The target was a Rap1a immunity protein domain-containing protein from Sphingomonas.

Target sequence: MGAVVLTGGALLDDCRAKGSRRERCEAYVHGVIDATTTLAQSAGGNLLCIPTSATMDQIVGSVAGFIASAPAERHMTASSLSIYALQRAYPCPE

Starting antibody Fv, with VH and VL each numbered sequentially: VH: EVQLQQSGPELVKPGASVKVSCKASGYRILFHGLYWVKQSHGKSLEWIGYIHAFIDMISYNQKFKGKATLTVDKSSSTAFMHLNSLTSEDSAVYYCAREKVSRRGGMDYWGQGTSVTVSS VL: DIVLTQSPASLAVSLGQRATISCKASQSDDDDDHNWLNWYQQKPGQPPKLLIYAASYRQSAIPARFSGSGSGTDFTLNIHPVQEEDAATYYCQQDVFSPHTFGGGTKLEIK

A model of the two together, with the target as the first chain:
């Protein structure tokens, strides 16, 4: 069974839009954060260390900004690009 | 301590393939991206590609698409770069380098380099 | 592709003096000009070593005599006071735009 995956370009379009498309972007990114946190913890670590003070606008801004800067990679899955962007924006201490 | 130990020098003929390894220790290879970089003799550095095993992200410099293939074996904590259809232009030192996990980070730990020489 | 042009290509500096190395980018990061360029030192037979990241932050264990500055398209690495072990080639590098690129290098010699 082939997975139904959102591309980074499609996510960027949603994140730049208003209304329900923007809400879709925010929900997607929140879901990616939650799933990543769960999977990283089950693998014995943490990949993202997002402070409780970070707003969804800041979080989405980090994701959208990265995807916008990387047009050659926009065909990659939105989840991979989101995780990459967020790890760089919100790294965990070693 | 963080270390990246690369495989030894390769002397090969044109048309052959080579697989360069990069064994990570002192950190979780799963949680950091890894860069591959080429340095031809007397020249600057060229980015080949990037691989992050956890997020399953692989990105190539378009110049090296089709030439290089990047993989990671999580169980051995070893990354690999496969170079195919070698020519004299592929003779170089190849480095693996760990992504510094920060907003704009660079490559904070480097392997010692693997010399690949392609000669007739 | 972002071209990083380093100058000078080589320089010779007396022990204890200041070495200044320039890196100019063909275009800038529109969102955050200040913190996107890295600097590396490479000695013969060794891999590059990260000195400065995000234009001005020293990597762990890097001596204070190394400092980075700049924003937009113009960046500078300063070494003061220059010591014998600083003889090396220095590279600037960006990892914001794909493909990631390096400058051509600046060779520092000690007089």
């Amino acid at each position: 069974m082939g997975a139904v995956v959102l591309t980074g370009g499609a996510l960027l379009d949603d994140c730049r839009a208003k209304g329900s498309r923007r809400e879709r972007c925010e929900a997607y990114v929140h879901g990616v954060i939650d799933a990543t946190t769960t999977l990283a913890q089950s693998a014995g670590g943490n990949l993202l260390c997002i402070p409780t003070s970070a707003t969804m606008d800041q979080i989405v801004g980090s994701v959208a900004g990265f995807i916008a800067s990387a047009p050659a990679e926009r065909h990659m899955t939105a989840s991979s690009l989101s995780i990459y962007a967020l790890q760089r924006a919100y790294p965990c201490p070693e | 301590e963080v270390q990246l130990q690369q495989s030894g020098p390769e002397l090969v003929k044109p048309g052959a393939s080579v697989k360069v390894s990069c064994k990570a220790s002192g950190y979780r290879i799963l949680f950091h991206g890894l860069y591959w970089v080429k340095q031809s003799h007397g020249k600057s550095l060229e980015w080949i590609g990037y691989i992050h095993a956890f997020i399953d992200m692989i990105s190539y410099n378009q110049k090296f698409k089709g030439k290089a293939t990047l993989t990671v074996d999580k169980s051995s904590s070893t990354a690999f770069m496969h170079l195919n259809s070698l020519t004299s232009e592929d003779s170089a030192v190849y480095y693996c380098a760990r992504e510094k996990v920060s907003r704009r980070g660079g490559m904070d730990y480097w392997g010692q380099g693997t010399s690949v020489t392609v000669s007739s | 592709d972002i071209v990083l042009t380093q100058s000078p290509a080589s320089l010779a500096v007396s022990l204890g003096q200041r070495a200044t190395i320039s890196c100019k980018a063909s275009q800038s990061d529109d969102d955050d000009d200040h913190n996107w360029l890295n600097w590396y030192q490479q000695k013969p037979g060794q891999p590059p070593k990260l000195l400065i990241y995000a234009a001005s932050y020293r990597q762990s264990a890097i001596p204070a005599r190394f400092s980075g500055s700049g924003s937009g398209t113009d960046f500078t690495l300063n070494i003061h006071p220059v010591q014998e072990e600083d003889a090396a080639t220095y590279y600037c590098q960006q990892d914001v735009f794909s493909p990631h690129t390096f400058g051509g290098g600046t060779k520092l010699e000690i007089k």

Nothing was measured at the bench; all structures and effects on binding were computed predictions.

The first mutant carried glycine in place of VH Val101, which had rested against target Gln87 and Pro91. It was predicted to bind less strongly than the starting antibody, which remained the parent sequence. The mutant could not be placed reliably on the target, so loss of the valine's packing was only a possible explanation.

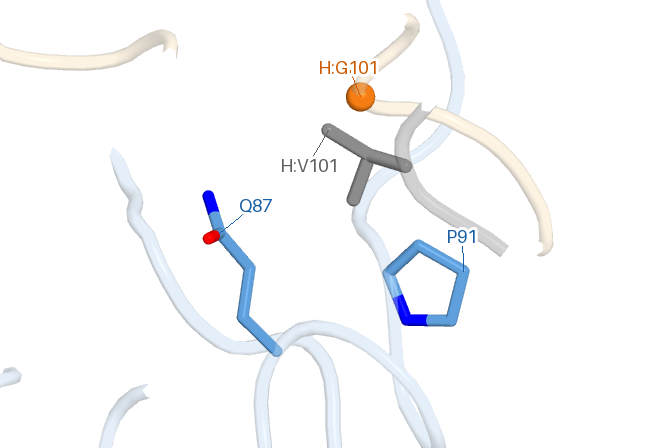
Glycine in place of VH Val101 near Gln87 and Pro91, with the old residue gray, the new one orange and the target's residues blue. In every panel, a dashed line is a polar contact in that particular model; a bond that most other predictions lack is treated as absent in the text.

The second mutant had lysine in place of VH His32, which had grazed target Glu94, and proline in place of VH Arg103, whose backbone had hydrogen-bonded to that of target Arg88. For this pair, predicted binding was higher, and the mutant became the parent sequence. VH Lys32 formed a salt bridge with Glu94, while the proline made no lasting contact. The new charge pair may have outweighed lost contacts with target Gln87 and the approach of VH Arg104 to the like-charged Arg88, but neither mutation was tested alone.

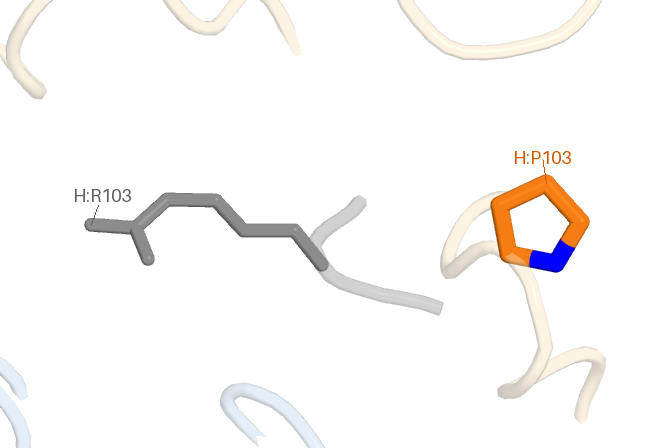
Proline in place of VH Arg103, with the old binder superimposed on the new pose.

Next came tyrosine in place of VH Arg28 and tryptophan in place of VH Phe31. The arginine had hydrogen-bonded to the backbone of target Ala43 and Gly44, and the phenylalanine had lain against target Ala40, Ala43 and Gly45. Adding both was expected to make binding far weaker, and they were discarded. No dependable structure emerged. Possibly this backbone-rich surface needed the arginine's hydrogen bonds or left little room for larger rings.

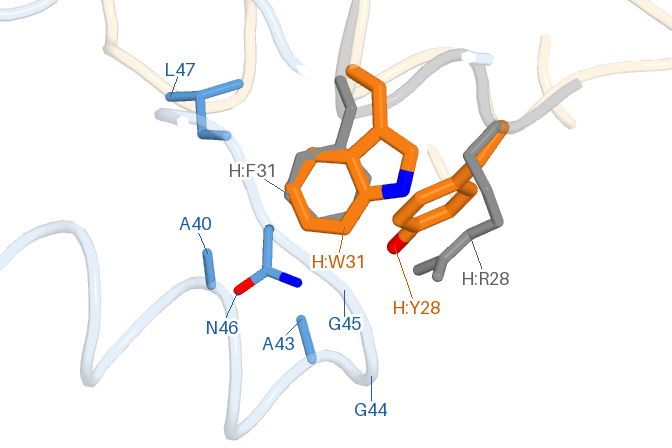
Tyrosine in place of VH Arg28 and tryptophan in place of VH Phe31, beside target Ala40 and Ala43 through Leu47.

Another mutant combined glutamine in place of VH Arg28, aspartate in place of VH Tyr50 and threonine in place of VH Ser59. The old residues had engaged the target's Ala43–Gly44 backbone, Tyr84 and Glu73, respectively. Bearing these mutations, the antibody was predicted to bind less strongly, so the parent sequence stood. The glutamine only brushed the backbone, the aspartate had no steady partner, and the threonine touched Glu73 without a hydrogen bond. VL Ser98 also lost its bond to Glu73. Any of these losses could have contributed.

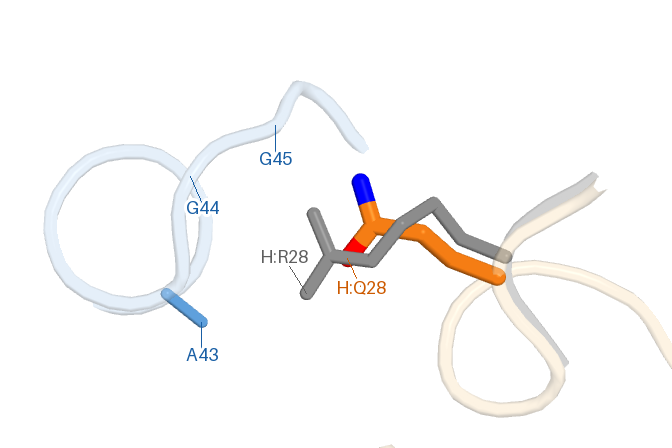
Glutamine in place of VH Arg28, beside target Ala43, Gly44 and Gly45.

Leucine in place of VH Tyr50 was then paired with glycine in place of VH Val101, replacing side chains that had touched target Tyr84 and Pro91, respectively. The pair yielded a firmer modelled grip and was carried forward. The leucine preserved nonpolar contact with Tyr84, now joined by VH His52, while the glycine scarcely reached Pro91. VH Phe31 regained a backbone hydrogen bond to target Gln87. Since glycine alone had been unfavorable in the starting antibody, its effect may have depended on its neighbors or been offset by the leucine.

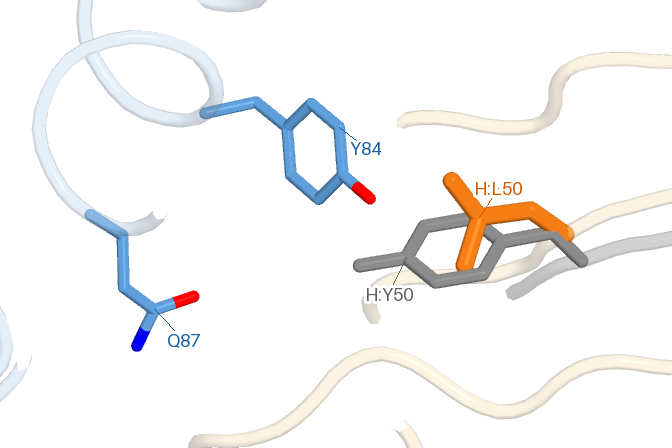
Leucine in place of VH Tyr50, with target Tyr84 and Gln87.

The sixth mutant had tryptophan in place of VL His100, which had lightly touched target Arg88. It was predicted to bind more strongly than the parent sequence and replaced it. The tryptophan reached target Phe66, and VH Tyr35 gained a hydrogen bond to target Tyr84. The larger ring probably covered hydrophobic surface beyond the histidine's reach.

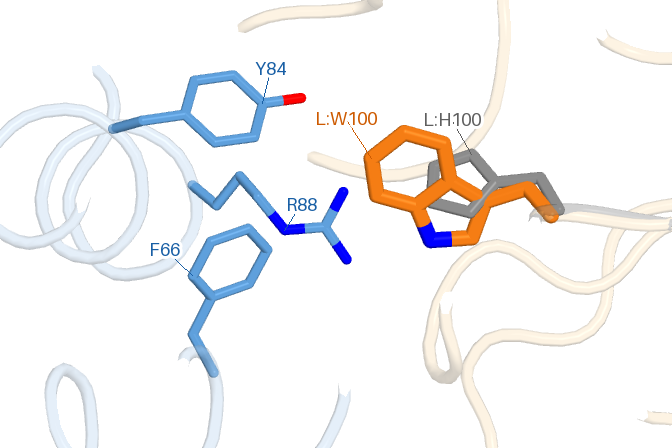
Tryptophan in place of VL His100, with target Phe66, Tyr84 and Arg88.

Three mutations followed together: phenylalanine in place of VH Tyr35, serine in place of VH Ile55 and tryptophan in place of VL Asp95. On the target, the tyrosine had bonded to Tyr84, the isoleucine had covered Ser80, Ile83 and Tyr84, and the aspartate had shared a backbone hydrogen bond with Arg88. Computed binding was roughly steady, and the parent sequence was retained. The serine made a backbone hydrogen bond with Ser80 and the tryptophan lay against Arg88, but contact with Tyr84 diminished and VH Lys32 lost its salt bridge. Gains and losses may have cancelled.

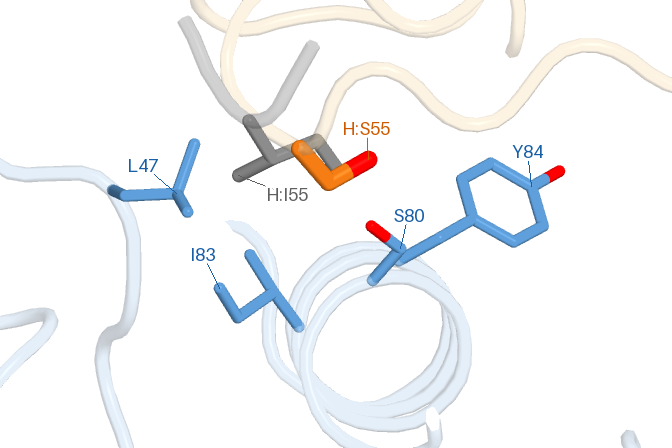
Serine in place of VH Ile55, with target Leu47, Ser80, Ile83 and Tyr84.

Tyrosine in place of VL Phe97 altered a ring that had leaned on target Ser69. Adding it was expected to leave binding about the same, and it was not kept. The tyrosine made the same contact, its hydroxyl apparently finding no partner.

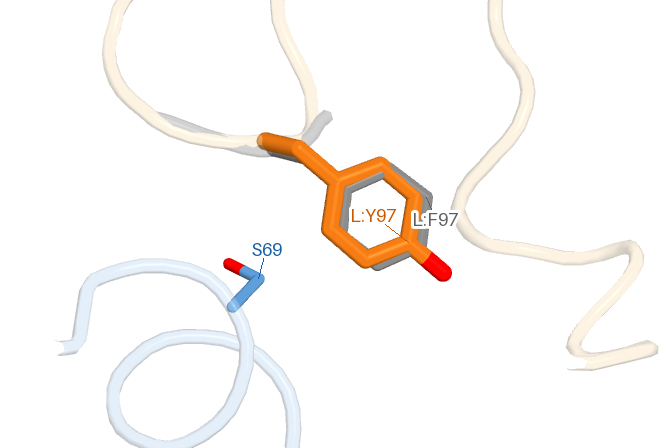
Tyrosine in place of VL Phe97, beside target Ser69.

The ninth mutant had leucine in place of VH Met57, which had spanned target Met76, Ser80 and Tyr84. With this mutation, the antibody was predicted to bind with essentially unchanged strength, and methionine stayed. The leucine lost Met76 but kept the other contacts, while VH Ile55 gained a backbone hydrogen bond to Ser80. Either medium-sized hydrophobic side chain seemed adequate.

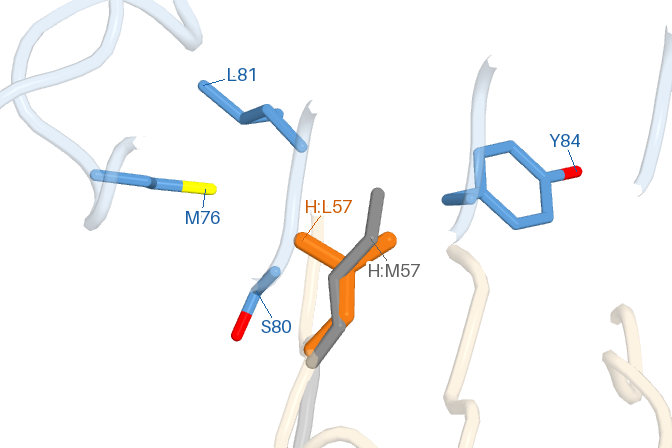
Leucine in place of VH Met57, with target Met76, Ser80, Leu81 and Tyr84.

The next carried tyrosine in place of VH Ile55, glutamate in place of VH Arg98 and arginine in place of VH Gly101. The isoleucine had touched target Ser80, Ile83 and Tyr84, VH Arg98 had formed a salt bridge with target Glu94, and the glycine had skimmed target Pro91. The combination yielded a much looser predicted grip and was dropped. Although the tyrosine added contact with target Leu47 and a hydrogen bond to target Gln87, the salt bridge vanished and VH Arg101 made only glancing contacts. Reversing a charge near Glu94 was a plausible cause, though not an isolated one.

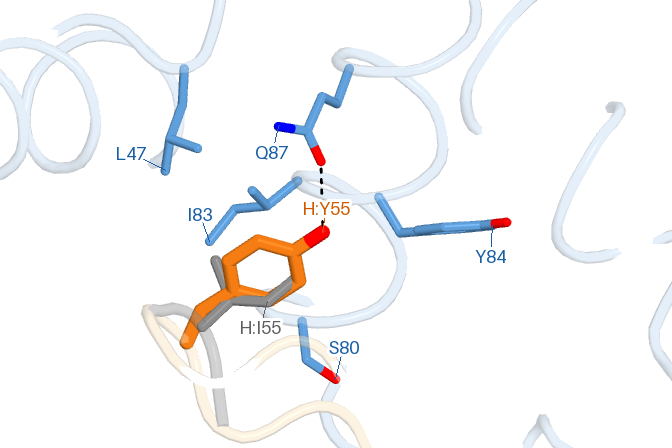
Tyrosine in place of VH Ile55, with target Leu47, Ser80, Ile83, Tyr84 and Gln87.

Methionine in place of VH Ile55 and tryptophan in place of VH Met57 changed two residues that had both rested on target Ser80 and Tyr84. This mutant was predicted to bind less strongly than the parent sequence and was set aside. Both new residues touched Tyr84, and the tryptophan also reached target Leu81, but VH Phe31 and VH His52 lost their hydrogen bonds to target Gln87. The added bulk may have shifted the neighboring loops.

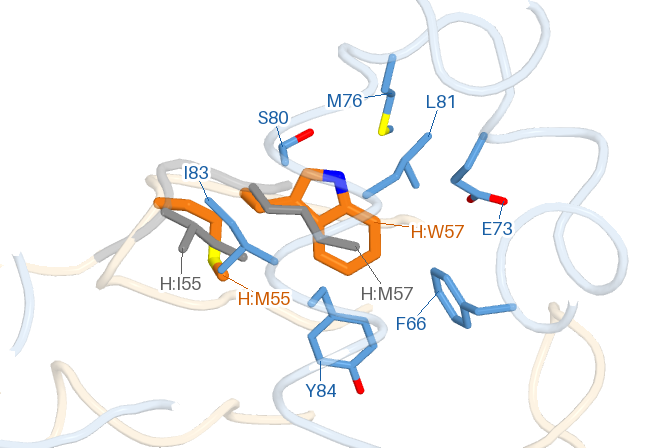
Methionine in place of VH Ile55 and tryptophan in place of VH Met57, near target Met76, Ser80, Leu81, Ile83 and Tyr84.

Serine in place of VH Tyr35, a hydrogen-bond partner of target Tyr84, was examined alone. For this mutation, predicted binding was lower, and tyrosine stayed. The serine made no stable contact, VH Met57 left target Met76, and VH Glu99 lost its salt bridge to target Arg88. Because phenylalanine had been tolerated here alongside other mutations, the ring probably served to support nearby side chains.

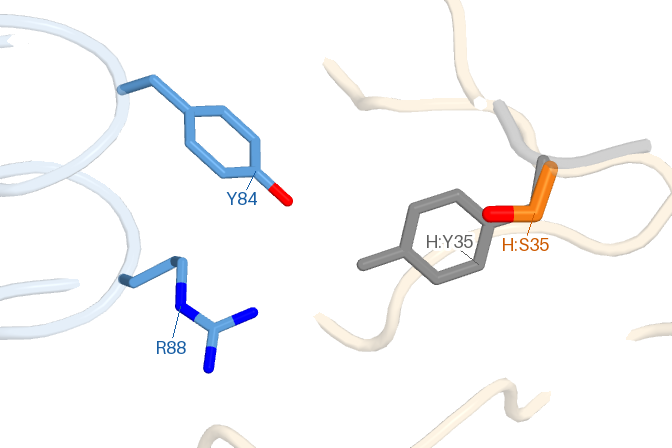
Serine in place of VH Tyr35, with target Tyr84 and Arg88.

Threonine in place of VL Ser98 came next. The serine had touched target Ala70 and hydrogen-bonded to target Glu73 and, backbone to backbone, to target Ser69. The mutation was expected to make binding tighter and entered the parent sequence. The threonine kept all these interactions and added packing against Glu73, while VL Trp100 gained contact with target Tyr84. The extra methyl group probably filled space without sacrificing the hydroxyl's bond.

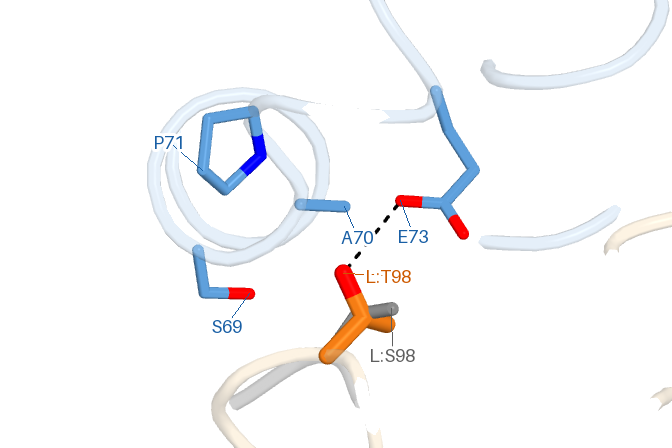
Threonine in place of VL Ser98, with target Ser69, Ala70, Pro71 and Glu73.

The fourteenth mutant had phenylalanine in place of VH Tyr35, leucine in place of VH Ile55 and phenylalanine in place of VH Ser59. On the target, the tyrosine by now only grazed Tyr84 and Arg88, the isoleucine covered Ser80, Ile83 and Tyr84, and the serine bonded to Glu73. Bearing all three, the antibody was predicted to bind more strongly and became the parent sequence. VH Phe59 nestled among target Phe66, Glu73, Met76, Leu81 and Tyr84, the leucine retained Ile83 and Tyr84, and VH Phe35 had no steady contact. Burying a largely hydrophobic patch may have repaid the lost hydrogen bond, although the contributions could not be separated.

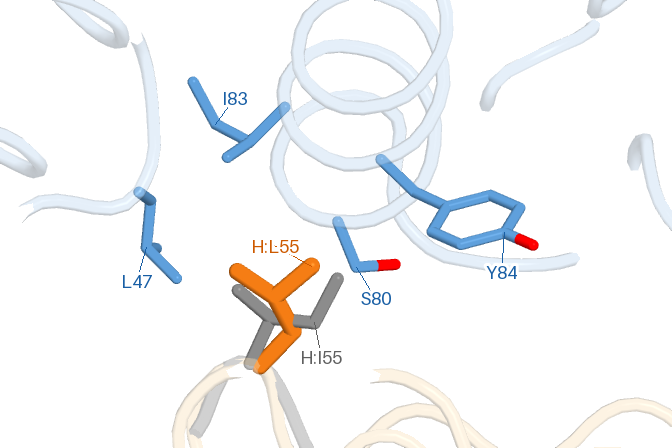
Leucine in place of VH Ile55, with target Leu47, Ser80, Ile83 and Tyr84.

Another mutant had phenylalanine in place of VH Arg28 and leucine in place of both VH Phe54 and VL Phe97. The arginine had bonded to the target's Ala43–Gly44 backbone, VH Phe54 had covered target Leu39, Ala40 and Leu47, and VL Phe97 had touched target Ser69. These mutations yielded a weaker modelled grip and were not adopted. VL Leu97 still met Ser69, but the arginine's bonds disappeared, VH Leu54 reached only Leu47, and VH Phe31 withdrew from target Ala43 through Gly45. That edge of the interface had probably loosened.

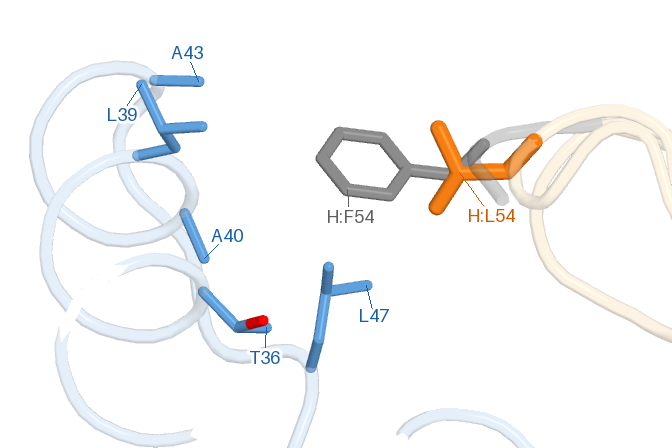
Leucine in place of VH Phe54, with target Thr36, Leu39, Ala40, Ala43 and Leu47.

The fourteenth mutant was therefore the best overall, with predicted binding far stronger than at the start. It had acquired VH Lys32, Phe35, Leu50, Leu55, Phe59, Gly101 and Pro103, together with VL Thr98 and Trp100.

Final sequence: VH: EVQLQQSGPELVKPGASVKVSCKASGYRILFKGLFWVKQSHGKSLEWIGLIHAFLDMIFYNQKFKGKATLTVDKSSSTAFMHLNSLTSEDSAVYYCAREKGSPRGGMDYWGQGTSVTVSS VL: DIVLTQSPASLAVSLGQRATISCKASQSDDDDDHNWLNWYQQKPGQPPKLLIYAASYRQSAIPARFSGSGSGTDFTLNIHPVQEEDAATYYCQQDVFTPWTFGGGTKLEIK

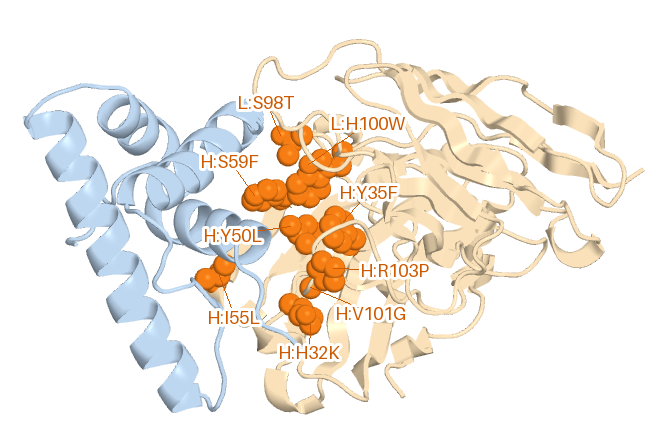
The whole final complex, with the target pale blue, the binder pale orange and side chains that differ from the start as orange spheres.

Overall, the predictions favored hydrophobic coverage around target Tyr84 and Phe66: medium-sized nonpolar side chains at VH 50, 55 and 57, aromatic rings at VH 59 and VL 100, and a supporting ring at VH 35. Phenylalanines at VH 31 and 54 covered the region around target Leu47. The favored polar partners were VH Arg28 for the target's Ala43–Gly44 backbone, VH His52 for target Gln87, positive charges at VH 32 and 98 for target Glu94, VH Glu99 for target Arg88, and VL Thr98 for target Ser69 and Glu73.

The predictions argued against shrinking VH 35 to serine, and against glycine at VH 101 without accompanying changes. On the less certain evidence of combined mutations, they also disfavored replacing VH Arg28, placing acidic residues at VH 50 or 98, shrinking VH Phe54, and introducing tryptophan at VH 31 or 57.